Biochemist: A lone cysteine sits among the nonpolar side chains of this site on the DUF4806 domain-containing protein from Aedes albopictus.

The target is: MGDHRNIPTHIRRLFSDRSLENYTYHGVNNPQYPRKAMKDYDIFTNCLLVAWEDDGITADELRMSLIKATQKAKQHLSSARYYKRYREQLLEKRKASWKSKKFISE

The starting minibinder is: NLSKSQKKLIKEIKELGGGYLSKKDIKEIEKALKKYGDDIYLKLQKIVDEYKEFDSESSAEEFVDLLMKYLRRFNKLNN

Predicted starting complex, target first:
């Protein structure tokens, strides 16, 4: 298949969002939130390019697809963490309200 | 005919691929290891070691598809 629009989706199936979160294409050498460089890993740069070359992907298109895949993975995990925290806060408010009503009615 | 390290690599690929790795796929890998030696062994071992860093939510089926596409393309480019 020569449909390049599906490449970031294939990347995100092959590598989970939680795994991709640890990477950027060029890496980040920040001690607080370091990111591994995809460009230094054969699976990202050589294996994918060789395997998918028959589908018409160029090295530049693969690089952009990898960048896009990491961005989508980070966005997805950020959204999931936000909604998880939001739900936890609602549950804590409900529990606090229920305890408060119990003390008042007694 | 396969070296100790080549046999170990095949074991690791089997563990990662599970039921998605067919007997035919394994024979293709063995054939490439015999034909190309370290040229393919070092590449496959590095890919395997790198893929082990990814969590269990990463798709083994898609990994096998990727690995076999890589191998078949490597064959075409080096024949």

Structural biologist: That is the target's Cys47, which the binder meets with its third and fourth helices, while the loop between them lies by the target's Phe15. All the structures here are models, so every effect on binding is a prediction.

Biochemist: The first trial changes the binder's Glu50 to Val and Leu66 to Val. Where does it land relative to the start?

Structural biologist: Far below in predicted binding, with no reliable pose. Glu50, on helix 3, hydrogen-bonds to the target backbone at Asp42 and Ile43; Leu66, on helix 4, rests against the target's Leu14, Cys47 and Leu48. Valine lacks the first one's polar tip and the second one's reach, so either mutation could be responsible.

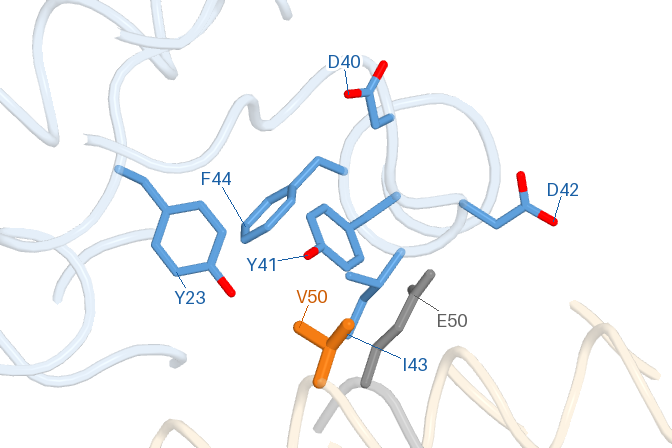
Glu50 to Val near the target's Tyr41, Asp42 and Ile43, with the old side chain gray, the new one orange and target residues blue. Each close-up shows one of several predicted models, with close polar atoms joined by dashes; only those that persist from model to model count as bonds in the text.

Biochemist: Would Lys43 to Arg with Arg73 to Tyr hurt the binder's grip?

Structural biologist: Yes, predicted binding weakens, and the placement becomes uncertain. Lys43 forms a salt bridge with the target's Asp42, and Arg73 with its Glu53 and Asp54. Arginine preserves a positive charge and tyrosine doesn't, which may matter beside those acids.

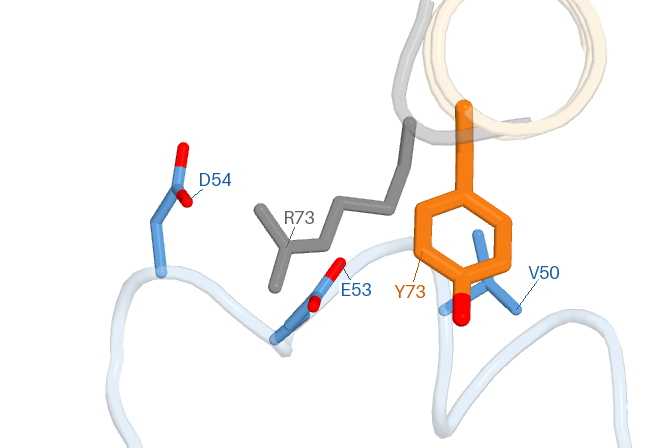
Arg73 to Tyr beside the target's Val50, Glu53 and Asp54.

Biochemist: Would you keep or drop Glu62 to Leu?

Structural biologist: Keep it; predicted binding improves greatly, making this the best design so far. On helix 4, leucine gives up a salt bridge to the target's Arg13 but still lies against Arg13 and Leu14, and adds His10. An uncharged side chain may be easier to bury there.

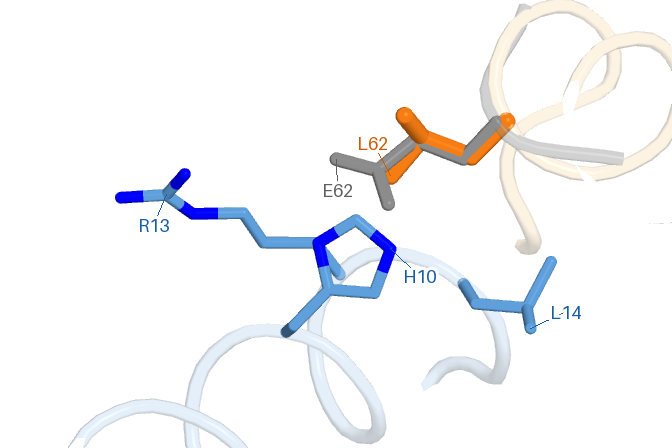
Glu62 to Leu with the target's His10, Arg13 and Leu14.

Biochemist: Where does Glu50 to Lys with Tyr70 to Leu stand against that design?

Structural biologist: Far below, by prediction, and without a dependable pose. Glu50 sits near the target's acidic Asp42, so lysine looks attractive, but it cannot accept hydrogen bonds from the backbone. Leucine also removes the helix 4 ring covering the target's Cys47 and Val50.

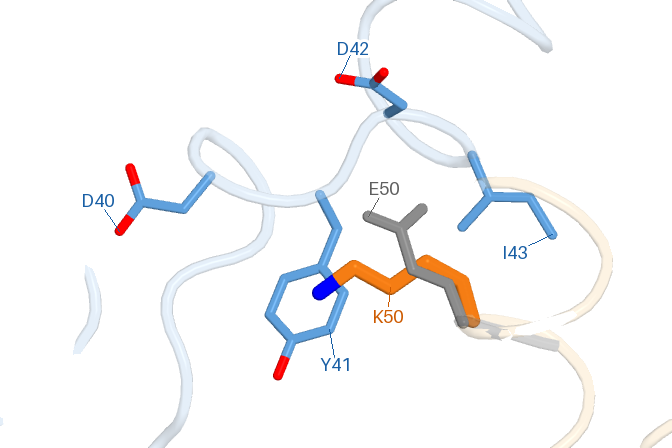
Glu50 to Lys, overlaid on the earlier pose, near the target's Asp42 and Ile43.

Biochemist: Would Glu50 to Gln with Tyr70 to Lys weaken the hold?

Structural biologist: Yes, severely in the prediction, which settles on no clear arrangement. Glutamine keeps glutamate's shape without its charge, while lysine brings a charge to a nonpolar patch. Their effects can't be separated.

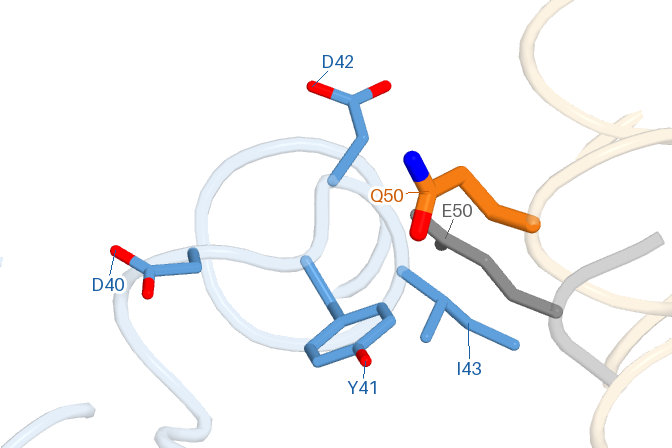
Glu50 to Gln beside the target's Tyr41, Asp42 and Ile43.

Biochemist: In the binder's loop, do Asp55 to Gly and Ser59 to Asp stay or go?

Structural biologist: They go; computed binding falls steeply, leaving the pose unresolved. The binder's Asp55 hydrogen-bonds to the target's Ser16 and Ser19, and Ser59 pairs backbone to backbone with its Leu14. Glycine removes a polar side chain and may loosen the loop.

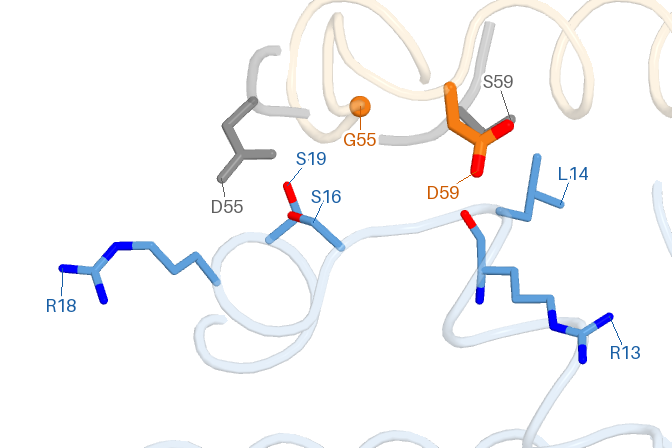
Asp55 to Gly and Ser59 to Asp, overlaid on the earlier pose, near the target's Leu14, Ser16 and Ser19.

Biochemist: And where does Asp55 to Ala with Ser59 to Asp land?

Structural biologist: Also far below the best design so far in predicted binding. Alanine loses the bonds to the serines and only grazes the target's Leu14, while Asp59 shifts its backbone bond to the target's Arg13. Both loop variants lose Asp55 and gain Asp59, so the cause remains open.

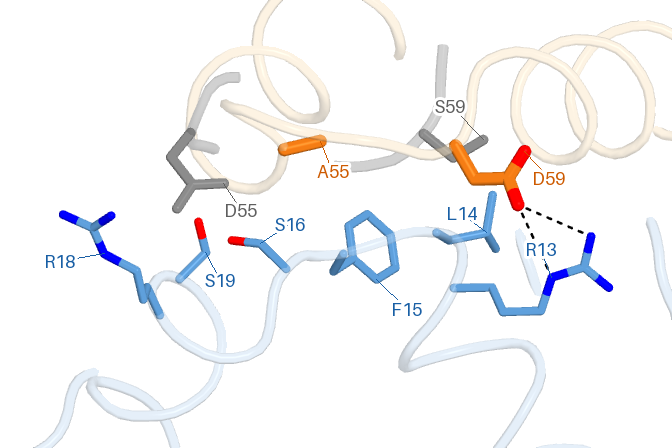
Ser59 to Asp and Asp55 to Ala along the target's Arg13 to Ser19 stretch.

Biochemist: Would Lys46 to Tyr with Phe63 to Val cost any grip?

Structural biologist: Yes, a great deal is the prediction, and no trustworthy pose emerges. Tyrosine cannot replace Lys46's salt bridge from helix 3 to the target's Asp42. Phe63, on helix 4, has little contact with the target, though shrinking it might disturb the binder's own core.

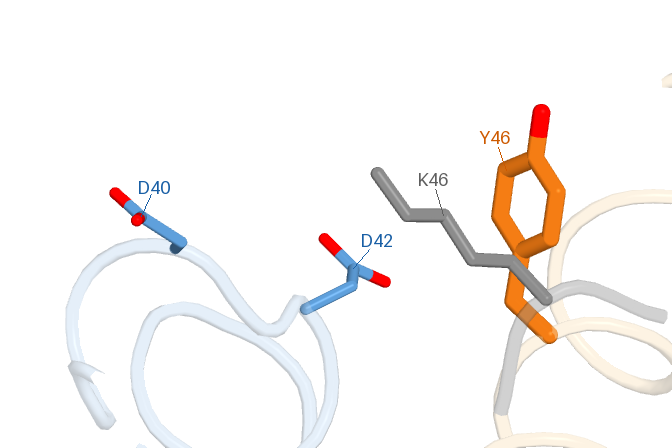
Lys46 to Tyr near the target's Asp40 and Asp42.

Biochemist: Keep or drop Ile47 to Val with Phe54 to Tyr?

Structural biologist: Drop them; modeled binding suffers badly, and the docking is uncertain. The binder's Ile47, on helix 3, touches the target's Ile43 and Cys47. Phe54, in the loop, nestles among the target's Phe15, Ser19, Tyr23, Ile43 and Phe44. Valine shortens one contact, and tyrosine adds a hydroxyl to the other.

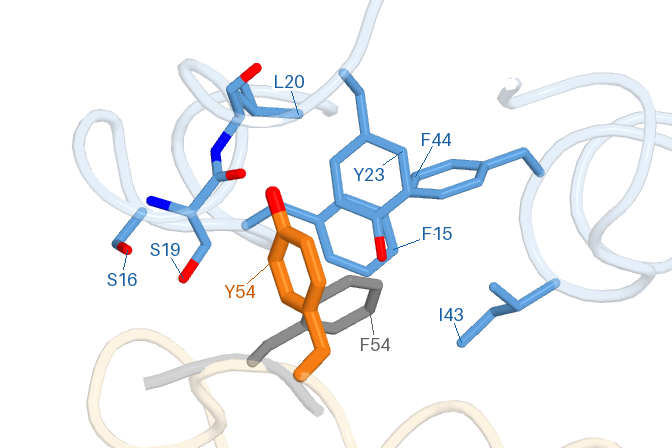
Phe54 to Tyr among the target's Phe15, Tyr23, Ile43 and Phe44.

Biochemist: Where does Phe54 to Tyr land by itself?

Structural biologist: Far below in predicted binding, again without a credible pose. The hydroxyl alone is enough, probably because this largely nonpolar pocket lacks room or a partner for it. Ile47 to Val therefore remains unjudged.

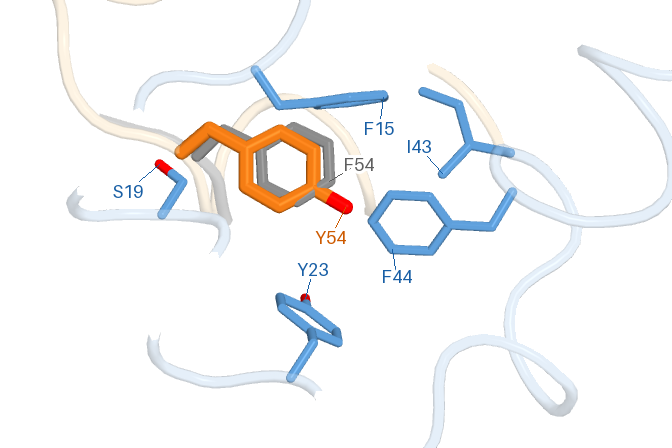
Phe54 to Tyr with the target's Phe15, Ser19, Tyr23, Ile43 and Phe44.

Biochemist: Would changing the binder's Glu53 to Val and Asp55 to Leu harm binding?

Structural biologist: Yes, a large loss is predicted. At the end of helix 3, valine gives up a salt bridge to the target's Lys36 and a hydrogen bond to its Tyr41. Leucine trades the bonds to the target's serines for contact with its Leu14. Nonpolar contact seems a poor substitute here.

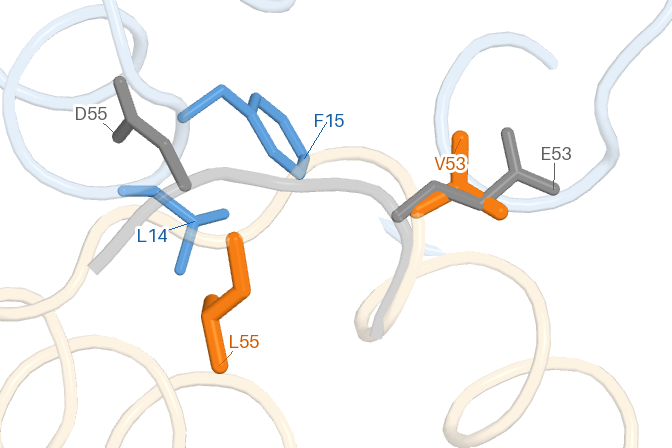
Asp55 to Leu and Glu53 to Val, with the old binder overlaid on the new pose, near the target's Leu14 and Phe15.

Biochemist: Would you keep Phe54 to Met with Lys69 to Arg?

Structural biologist: Yes; predicted binding improves, and both join Leu62 in the best design so far. Methionine keeps most of the pocket contacts, plausibly because it is flexible and nonpolar. Arg69, on helix 4, stays against the target's Ala51 and gains a salt bridge to the target's Asp55. Neither earns the credit alone.

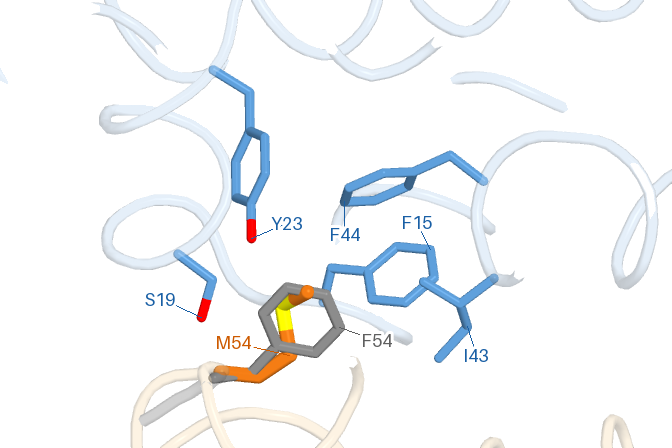
Phe54 to Met among the target's Phe15, Ser19, Tyr23, Ile43 and Phe44.

Biochemist: Where does Ser58 to Asn with Arg73 to Asn come out?

Structural biologist: Ahead in predicted binding, so both carry forward. In the loop, Asn58 retains hydrogen bonds to the target's Ser16 and Ser19, moving a backbone bond from its Phe15 to Ser16. Asn73 exchanges salt bridges for hydrogen bonds to the target backbone at Val50 and Ala51. So position 73 needn't be positive, and the earlier tyrosine may have been a poor fit, if it was at fault.

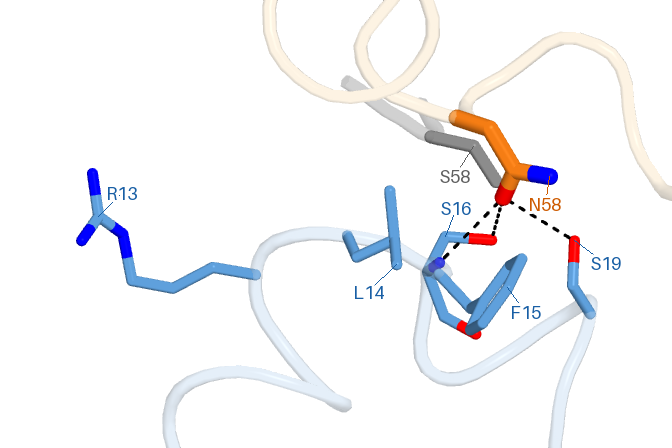
Ser58 to Asn beside the target's Phe15, Ser16 and Ser19.

Biochemist: Would Lys46 to Arg with Leu62 to Val loosen the grip?

Structural biologist: Yes, binding is expected to weaken. Arginine keeps the bridge to the target's Asp42 and adds a backbone bond to its Asp40, but valine loses the target's Arg13, touching only Leu14. Shorter reach is a plausible cause, though it isn't isolated.

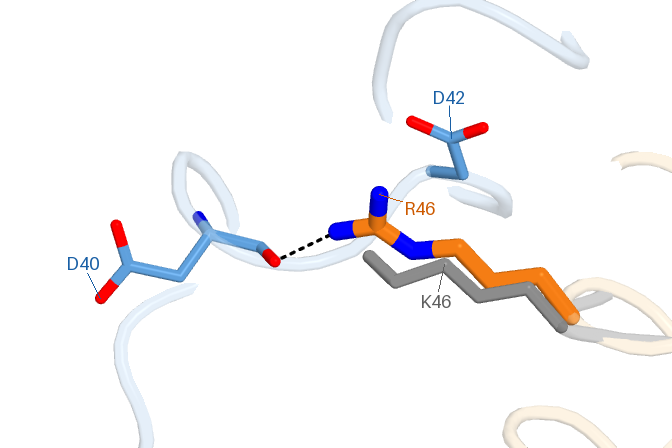
Lys46 to Arg near the target's Asp40 and Asp42.

Biochemist: Keep or drop Lys46 to Phe with Lys76 to His?

Structural biologist: Drop them; predicted binding falls sharply, with no convincing pose. Lys46 pairs with the target's Asp42, and Lys76, on helix 4, with its Asp54. Phenylalanine and a mostly neutral histidine would probably forfeit those salt bridges.

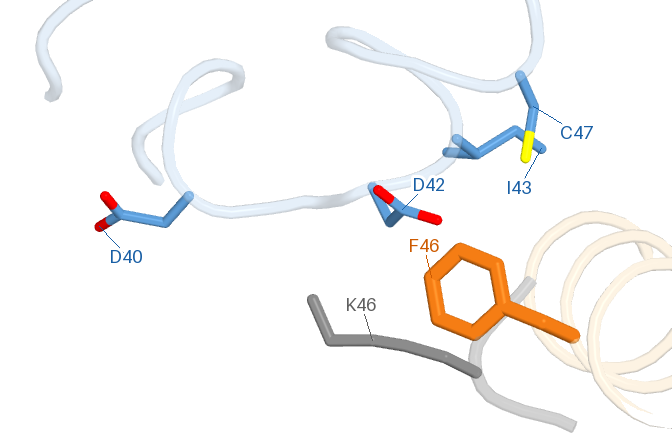
Lys46 to Phe with the target's Asp40, Asp42, Ile43 and Cys47.

Biochemist: Where does Leu62 to Gln land relative to the best design so far?

Structural biologist: On par in predicted binding, so leucine stays. Glutamine also lies against the target's Arg13 and Leu14. That suggests leucine's earlier gain owes more to shedding glutamate's charge while keeping enough length than to being hydrophobic.

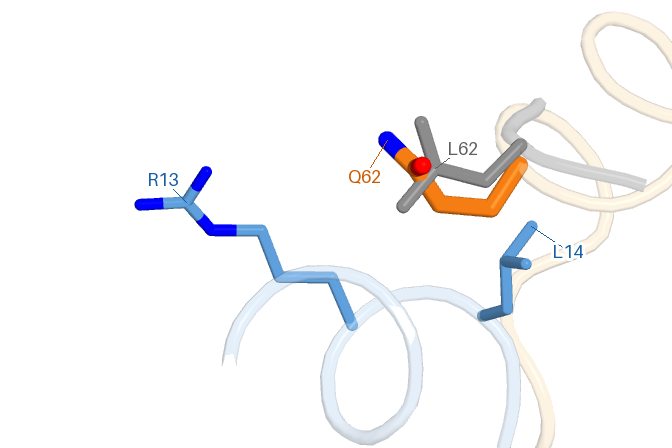
Leu62 to Gln beside the target's Arg13 and Leu14.

Biochemist: Which design is best overall?

Structural biologist: The one carrying Glu62 to Leu, Phe54 to Met, Lys69 to Arg, Ser58 to Asn and Arg73 to Asn. It is predicted to bind far better than the start, with a confidently modeled interface.

Its sequence is: NLSKSQKKLIKEIKELGGGYLSKKDIKEIEKALKKYGDDIYLKLQKIVDEYKEMDSENSAELFVDLLMRYLRNFNKLNN

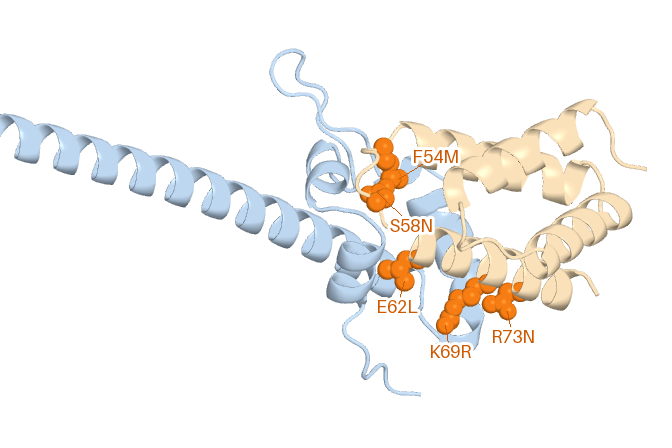
The final complex, with the target pale blue, the binder pale orange and side chains that differ from the start as orange spheres.

Biochemist: What does this target want from a binder?

Structural biologist: The predictions favor nonpolar cover at the center: Met or Phe at binder position 54 by the target's Phe15 and Phe44, with Ile47, Leu66 and Tyr70 around its Cys47. At position 62 they favor an uncharged side chain long enough to reach the target's Arg13, such as Leu or Gln.

Around that center, the favored design uses Glu50 and Asn73 to bond to the target backbone, Asp55 and Asn58 to engage its Ser19 region, and Arg69 against its Ala51. The binder's Lys46, Glu53 and Lys76 meet opposite charges. Most of this evidence comes from paired mutations, so individual needs are less certain.

The clearest things to avoid are tyrosine at 54 and glutamate at 62. More tentatively, the predictions disfavor replacing Glu50 or the binder's Asp55, or putting an aromatic ring at 46.